# Editing an antibody Fv against a Weissella bacteriocin immunity protein

The target is the bacteriocin immunity protein from Weissella: MFFNKQRRIDRLERAQVLDAVMGLQQVLNEADVINELLLVAQRVATRMERGEDARRWANRLVAYIDFSVFNRTFTLPDGAAPYVAQLREIGKLAGVNGAYRTDYGSAAQF

The starting antibody Fv, heavy and light chains: VH: QVQLVQSGAEVKKPGASVKVSCKASGYTFIDYAMNWMRQAPGQGLEWMGWIMVRYGLATYADKFQGRVTFTLDTSISTAYMELSRLRSDDTAVYYCARSDLYGKGAALDYWGQGTLVTVSS VL: DVVMTQSPLSLPVTLGQPASISCRSSQSLVDNNGRSNLHWYLQKPGQSPQLLIYLASKRASGVPDRFSGSGSGTDFTLKISRVEAEDVGVYYCMQTVTFLDTFGQGTKLEIK

Predicted complex (target, then binder):
């Protein structure tokens, strides 16, 4: 019983992350924004399709976006905000990371 | 209702430090950035930097790098600005203001009432 | 740093007449989404600044429609269609395209 419930939750969360990432990519392509974020988003989508941890990768993706926008590396079009919010809701369920956060702004982690 | 309430006026001597507080209410504190500006008497506005509240990560304008520190106490929705090694030309009104990372191009949509810091012998 | 230049620096106007304030930047304020990251603030006497216009042309909540912003790239204009007594104060433009945000010098609007 517990294993079936957790498998359903895991599949639901991966589907939600994939949907949010695909929506984000669509908004970015409509705005003619070609940047590192499109590549990172594609890699997260591939990880979801391969059954990787939705909470971990949503958390990392949102932090990467937040740091990039804060440091003015890029800006997001208005239509991106709902998808970032969806990723944030899932990503905040991830476990605690270590004290050092130097990797959040790096595309290499993806 | 979004509100930013700053600490009261300060009088300091050259070489001292000052710490100004900015208490936020009426919104989710960690969803926004907090900015700090100053305005010397009869002068224009000067941006000092900002802090991404969710992560506690600050960026400082080059002029203030090494003398200013932004900190947070998220348990009381409060941001702090500490300016060290004060000089007489640091006499100004200091403002906090919030910005949305995503929605308004980092425009400063709500401002605190200002805190006068006077640096004199 | 991006230098923001306002003109005029002093703007006396007759009550009920239009006013226009110019802001010019030393480099393009257009971001990767094609938006101009230029914002306008009003600082009324004895008050903190308040947001009027963001992203060159969008009015902030509660701002009367007599205020309008226009322009793109490096040249921007704030217009007041009919000046009221409550519009007195100093107007600032601000850019946020780089992480070193900068303000214009301010334009003091006064009633003649």
């Amino acid at each position: 019983m517990f294993f079936n419930k957790q498998r359903r939750i895991d599949r639901l969360e991966r589907a939600q992350v994939l949907d949010a990432v695909m929506g984000l990519q669509q908004v970015l392509n409509e705005a003619d924004v070609i940047n590192e974020l499109l590549l990172v988003a594609q890699r997260v989508a591939t990880r979801m399709e391969r059954g990787e941890d939705a909470r971990r990768w949503a958390n990392r993706l949102v932090a990467y976006i937040d740091f990039s926008v804060f440091n003015r590396t890029f800006t997001l079009p208005d239509g991106a905000a709902p998808y970032v919010a969806q990723l944030r809701e899932i990503g905040k369920l991830a476990g605690v990371n270590g004290a050092y956060r130097t990797d959040y702004g790096s595309a290499a982690q993806f | 209702q979004v509100q930013l309430v700053q600490s009261g006026a300060e009088v300091k001597k050259p070489g001292a430090s000052v710490k100004v507080s900015c208490k936020a209410s009426g919104y989710t504190f960690i969803d926004y950035a907090m900015n700090w500006m100053r305005q010397a008497p009869g002068q224009g506005l000067e941006w000092m930097g900002w802090i991404m509240v969710r992560y506690g990560l600050a960026t400082y304008a080059d002029k203030f790098q090494g003398r200013v520190t932004f900190t947070l106490d998220t348990s009381i929705s409060t941001a702090y600005m500490e300016l060290s090694r004060l000089r007489s030309d640091d006499t100004a009104v200091y403002y906090c203001a919030r910005s949305d990372l995503y929605g308004k191009g980092a425009a400063l949509d709500y401002w605190g009432q200002g805190t006068l810091v006077t640096v004199s012998s | 740093d991006v230098v923001m230049t306002q003109s005029p620096l002093s703007l006396p106007v007759t009550l009920g007449q239009p006013a226009s304030i110019s802001c010019r930047s030393s480099q393009s304020l257009v971001d990767n989404n094609g938006r101009s990251n230029l914002h306008w603030y009003l600082q009324k006497p004895g008050q903190s600044p308040q947001l009027l216009i963001y992203l060159a042309s969008k009015r902030a909540s509660g701002v009367p429609d007599r205020f309008s912003g226009s322009g793109s790239g490096t040249d921007f204009t704030l217009k007041i269609s009919r000046v009221e007594a409550e519009d007195v104060g100093v107007y600032y433009c601000m850019q946020t395209v780089t992480f070193l945000d900068t303000f214009g010098q301010g334009t003091k609007l006064e009633i003649k």

All structures and binding effects described here are computed predictions, not measurements.

## Heavy CDR-H2 and the target helix

What happens with heavy p.Tyr55Ile (numbering each chain sequentially), which replaces a tyrosine that rests against target Ala63, Asp66 and Phe67 and hydrogen-bonds to Asp66? The design scores far below the starting Fv, which remains the baseline, the best design so far. No reliable binding pose emerges. Isoleucine has neither a flat ring nor a side-chain hydrogen-bond donor, and this site may need both.

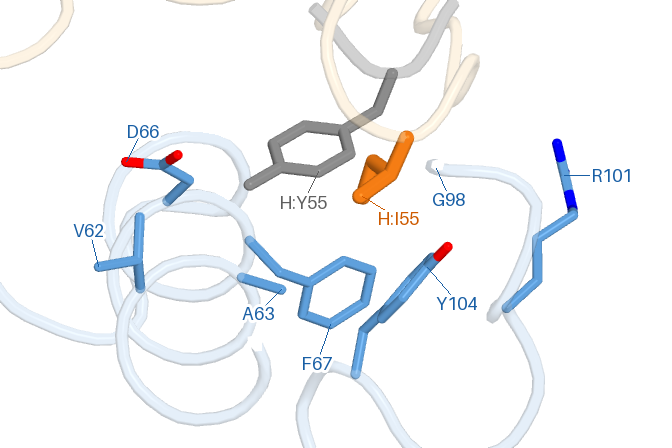
Heavy p.Tyr55Ile, with the old side chain gray, the new one orange, and target residues including Ala63, Asp66 and Phe67 blue. These views use one predicted model apiece and draw its polar contacts as dashes; the discussion ignores those that don't recur across predictions.

How does heavy p.Tyr55Asn + light p.Arg35Glu fare, changing the same tyrosine along with an arginine that forms a salt bridge to target Asp78? It underperforms severely in silico, and its placement is uncertain. Asparagine can donate a hydrogen bond but lacks the ring's reach, while glutamate would face another negative charge. Either edit could be responsible.

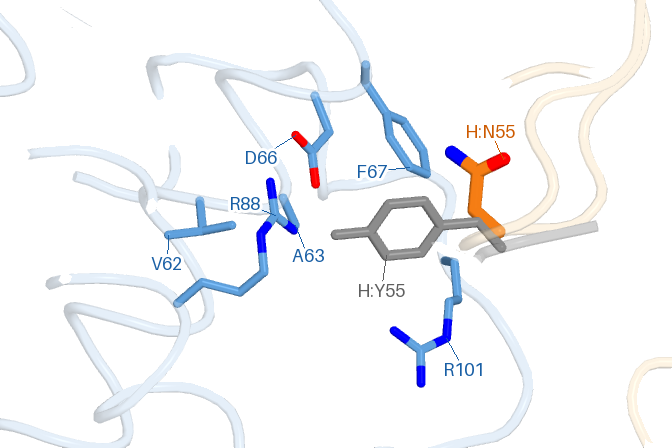
Heavy p.Tyr55Asn, laid onto the earlier design's pose, near target Ala63, Asp66 and Phe67.

Heavy Met52 lies against target Asp66, Phe67 and Phe70, so what does heavy p.Met52Ile do? This design falls far below the baseline, with no dependable pose to inspect. Both residues are hydrophobic, which suggests that shape matters: flexible methionine may thread between the target's rings where a branched side chain cannot.

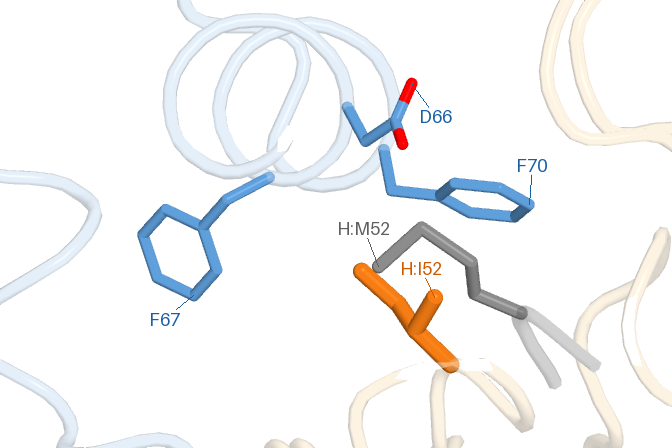
Heavy p.Met52Ile beside target Asp66, Phe67 and Phe70.

What about heavy p.Thr59Tyr, which puts a ring in place of a threonine touching target Phe70? The result is a large drop below the baseline. The complex cannot be modelled with confidence, but tyrosine may simply be too bulky for the space beside that phenylalanine.

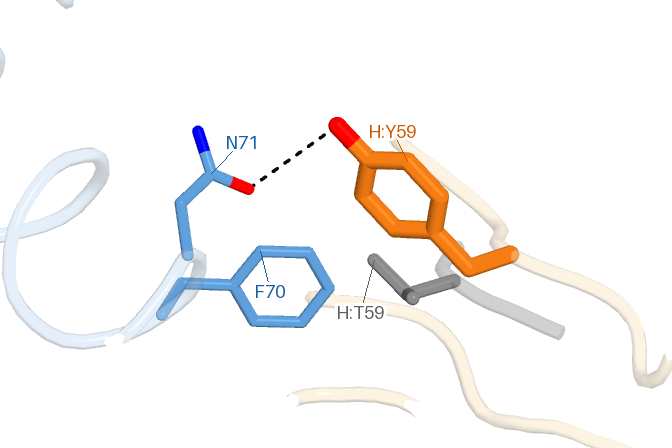
Heavy p.Thr59Tyr beside target Phe70 and Asn71.

And if heavy p.Thr59Asn swaps that same threonine for an amide? The design scores above the baseline and takes its place. Heavy Asn59 keeps the contact with target Phe70 and adds a hydrogen bond to target Asn71, while heavy Leu101 now meets target Asp66. A compact amide probably reaches a polar partner without crowding the ring.

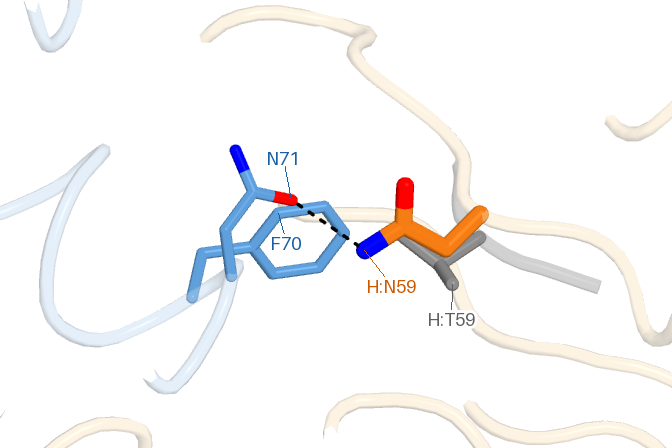
Heavy p.Thr59Asn beside target Phe70 and Asn71.

With heavy Asn59 carried forward, what follows from heavy p.Ala58Val, at an alanine that only grazes target Phe70? It underperforms the baseline by a wide margin in silico and yields no trustworthy pose. So faint a contact does not explain the loss, though a branched residue might disturb the shape of this version of the loop.

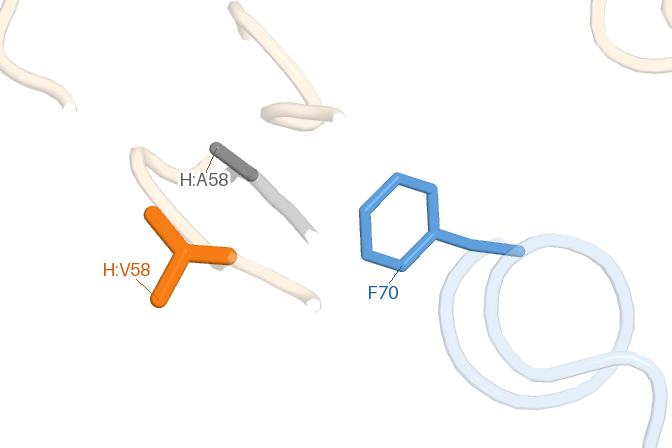
Heavy p.Ala58Val near target Phe70.

Light Asn32 touches target Phe74 and hydrogen-bonds to the backbone and side chain of target Thr75. What comes of heavy p.Asn59Thr + light p.Asn32Ser, which shortens it and also removes the amide bonded to target Asn71? The pair scores far below the baseline, with no clear binding arrangement. Heavy Thr59 supports a pose in the starting Fv, so the serine probably adds to the damage, perhaps by falling short of target Thr75.

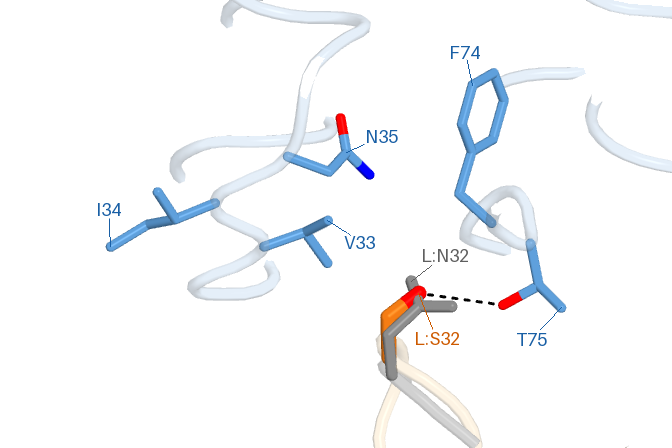
Light p.Asn32Ser near target Val33, Phe74 and Thr75.

How does heavy p.Met52Tyr play out, setting a ring where methionine meets target Asp66, Phe67 and Phe70? It scores below the baseline. The tyrosine hydrogen-bonds to target Asp66 and still touches Phe70, but the Phe67 contact disappears, and heavy Leu101 loses touch with target Asp66. The new bond apparently does not repay the lost packing.

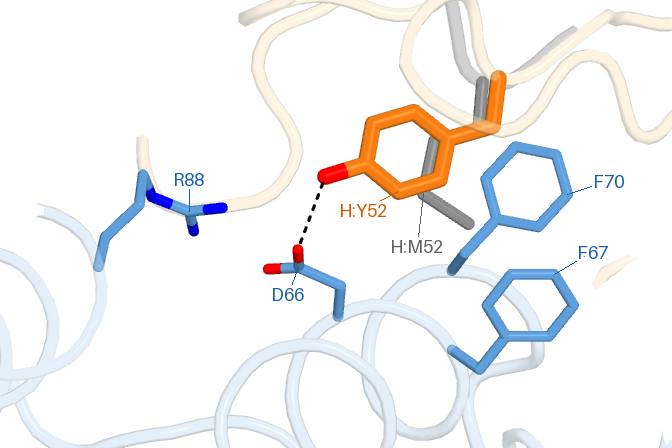
Heavy p.Met52Tyr among target Asp66, Phe67, Phe70 and Arg88.

## Around target Phe67, Phe70 and Asn71

Heavy Leu101 leans on target Asp66 and Phe70, and light Phe99 on target Asn71. Where does heavy p.Leu101Tyr + light p.Phe99Thr land? It lands far below the baseline. Heavy Tyr101 keeps target Asp66 but loses Phe70, while light Thr99 touches target Asn71 and Arg72. Neighbouring heavy Tyr102 gains contacts with target Val84 and Arg88 but gives up its hydrogen bond to the Asp66 backbone. A rearranged CDR-H3 may be the cost, although the edits' effects cannot be separated.

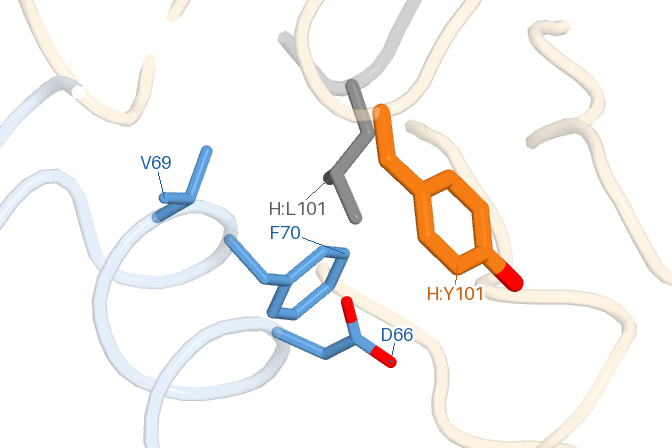
Heavy p.Leu101Tyr beside target Asp66, Val69 and Phe70.

What is the effect of heavy p.Leu57Val, which trims a leucine touching target Phe67 and Tyr104? It outperforms the baseline in silico, so heavy Val57 is carried forward with Asn59. Valine stays against target Phe67 and no longer reaches Tyr104. The contacts alone do not explain the gain; a smaller side chain may let the loop settle more comfortably.

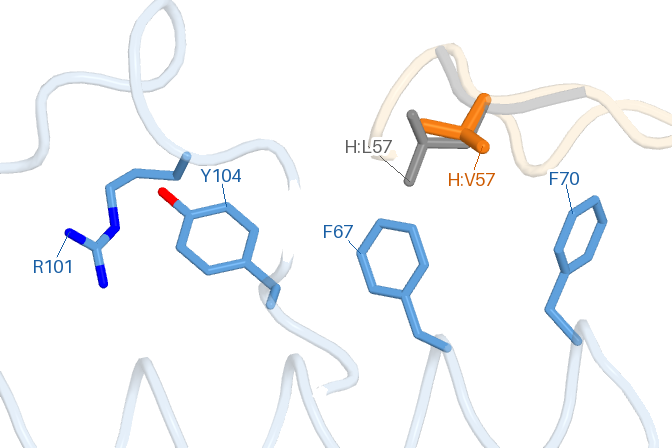
Heavy p.Leu57Val near target Phe67, Phe70 and Tyr104.

On this baseline, how does heavy p.Ala58Val + light p.Thr98Tyr do, given that the alanine skims target Phe70 and the threonine's backbone hydrogen-bonds to target Arg72? The design scores below the baseline. Light Tyr98 makes no lasting target contact, and heavy Val58 still only skims the ring, although heavy Val57 now touches target Phe70 and heavy Asn59 bonds to its backbone. The lost bond to target Arg72 may contribute, but the valine is also suspect, given its earlier result alone.

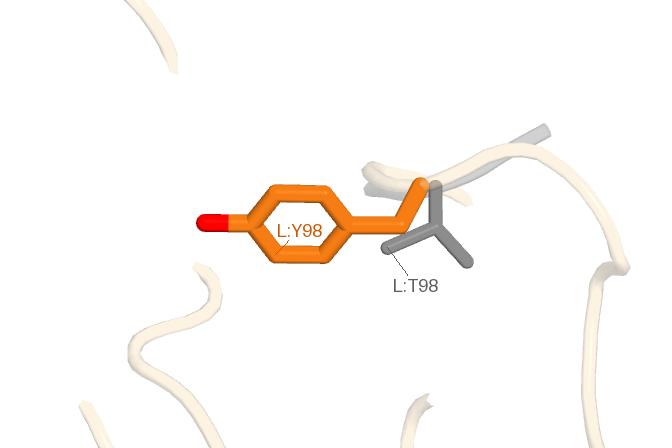
Light p.Thr98Tyr, with no target residue close enough to be drawn.

## The target loop from Arg72 to Asp78 and the adjoining helix

Light Asp31 both touches and hydrogen-bonds to target Thr75, so what does light p.Asp31Gly bring? It underperforms in silico. Glycine hardly reaches that threonine, light Asn32 and Asn33 rearrange their bonds to it, and light Asn33 leaves target Pro77. Heavy Tyr102 picks up target Val84. The aspartate probably helps organize CDR-L1 as well as making a contact of its own.

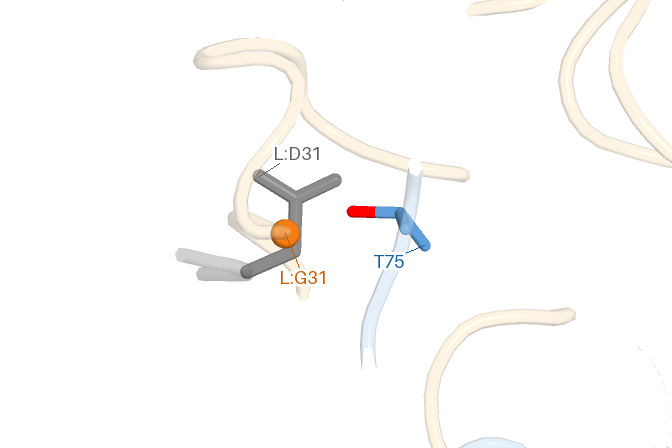
Light p.Asp31Gly beside target Thr75.

What if heavy p.Leu101Asn puts a polar residue where leucine now covers target Asp66, Val69 and Phe70? The design scores about level with the baseline and is not kept. Asparagine retains only target Phe70, which heavy Ala33 and Tyr102 also come to touch, and heavy Arg54 forms a salt bridge to target Asp66. Meanwhile heavy Trp50 loses target Arg72, and heavy Asn59 loses target Phe70 and Asn71. Gains and losses seem to cancel.

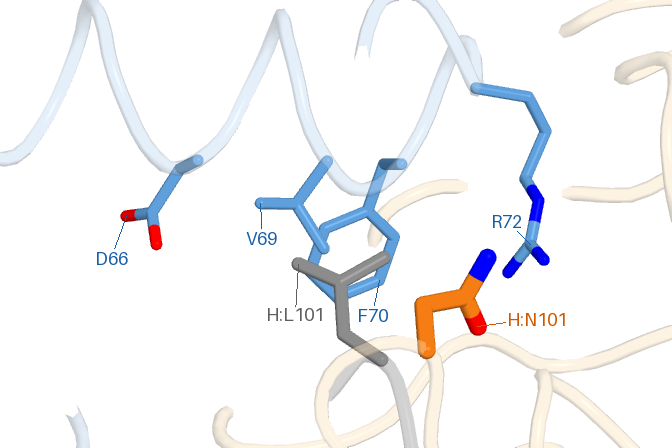
Heavy p.Leu101Asn among target Asp66, Val69, Phe70 and Arg72.

How does the interface respond to light p.Asp101Asn, which neutralizes an aspartate salt-bridged to target Arg72? The design roughly matches the baseline in silico, and the aspartate stays. Asparagine accepts a hydrogen bond from the same arginine, suggesting that a polar partner is enough here, even without a charge.

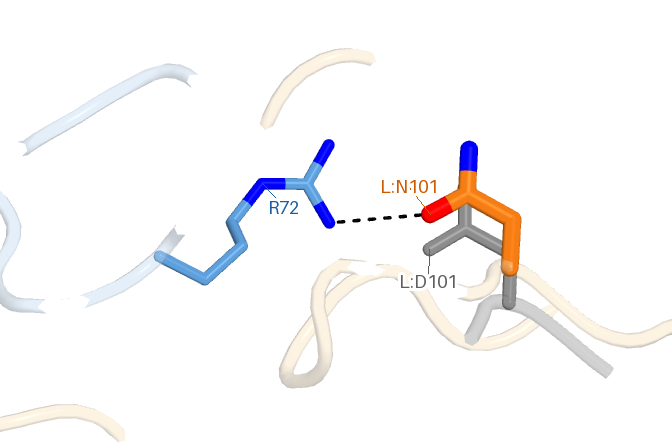
Light p.Asp101Asn beside target Arg72.

Heavy Asn59 engages target Phe70 and Asn71, and light Asn32 engages target Phe74 and Thr75. What happens when heavy p.Asn59Phe + light p.Asn32Leu makes both hydrophobic? This combination scores far below the baseline and cannot be placed reliably on the target. Neither new side chain can hydrogen-bond, and phenylalanine may crowd its site as tyrosine seems to, but neither edit is tested alone.

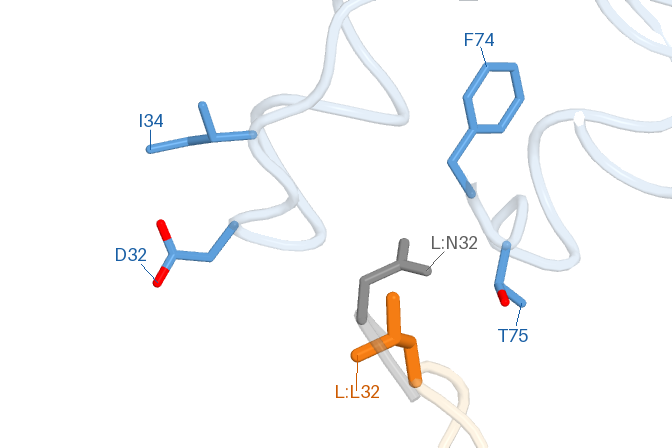
Light p.Asn32Leu near target Ile34, Phe74 and Thr75.

Heavy Tyr55 now touches target Ala63, Asp66, Phe67 and Tyr104 and hydrogen-bonds to Asp66, while light Phe99 only brushes target Asn71 and Arg72. Where does heavy p.Tyr55Trp + light p.Phe99Lys land? It scores above the baseline, and both edits are kept. Tryptophan preserves the tyrosine's contacts, including the hydrogen bond, apart from target Tyr104. Light Lys99 rests against target Asn71, and light Asn33 gains a hydrogen bond to target Asn29. Tryptophan offers a broader ring that still carries a donor, and lysine may suit its polar surroundings, so either or both could account for the gain.

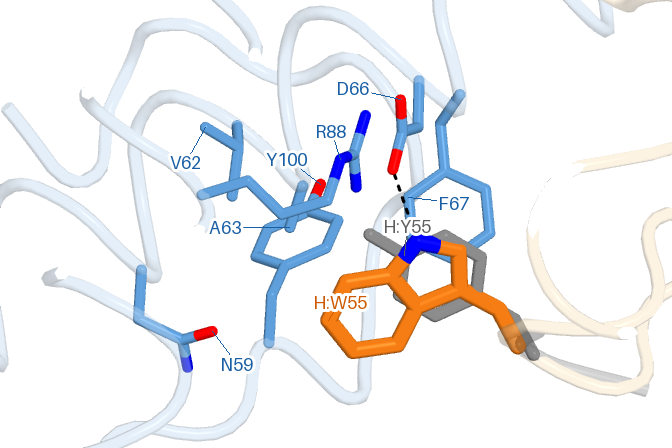
Heavy p.Tyr55Trp near target Ala63, Asp66, Phe67 and Arg88.

## The whole interface

The best design carries heavy p.Tyr55Trp + heavy p.Leu57Val + heavy p.Thr59Asn + light p.Phe99Lys. It scores far above the starting Fv, and its interface is predicted with confidence.

Its sequence is: VH: QVQLVQSGAEVKKPGASVKVSCKASGYTFIDYAMNWMRQAPGQGLEWMGWIMVRWGVANYADKFQGRVTFTLDTSISTAYMELSRLRSDDTAVYYCARSDLYGKGAALDYWGQGTLVTVSS VL: DVVMTQSPLSLPVTLGQPASISCRSSQSLVDNNGRSNLHWYLQKPGQSPQLLIYLASKRASGVPDRFSGSGSGTDFTLKISRVEAEDVGVYYCMQTVTKLDTFGQGTKLEIK

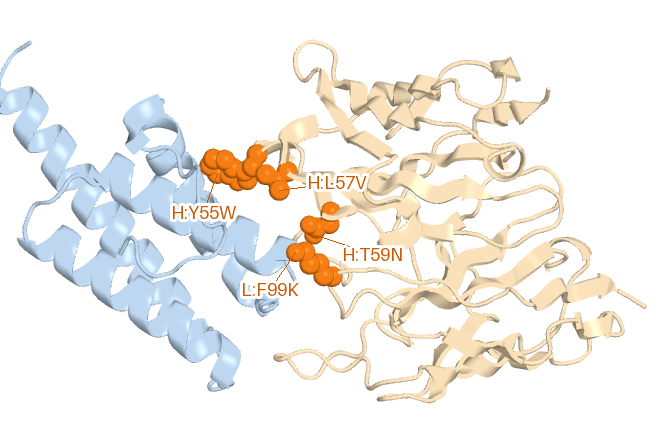
The final complex, with the target pale blue, the binder pale orange and the side chains that differ from the start as orange spheres.

Along the target helix bearing Asp66, Phe67 and Phe70, the predictions favor closely fitted side chains: a ring with a hydrogen-bond donor at heavy 55, flexible methionine at heavy 52, and valine over leucine at heavy 57. They prefer compact asparagine at heavy 59, although its bond to target Asn71 is absent from the final model. Heavy Trp50 and Tyr102, never edited, add aromatic packing, and heavy 101 accepts leucine or asparagine, both of which reach target Phe70.

Along the adjoining target loop, the predictions favor polar partners. Light Asp31, Asn32 and Asn33 hydrogen-bond to target Thr75, and light Arg35 pairs with target Asp78. Target Arg72 bonds to the light CDR-L3 backbone and to either aspartate or asparagine at light 101. Lysine fits at light 99, though its own contribution is unknown.

The predictions disfavor isoleucine at heavy 52 or 55, tyrosine at heavy 52 or 59, valine at heavy 58 and glycine at light 31. With less certainty, since the evidence comes from paired edits, they also argue against reversing the charge of light Arg35, replacing light Asn32, or putting tyrosine at heavy 101 or light 98.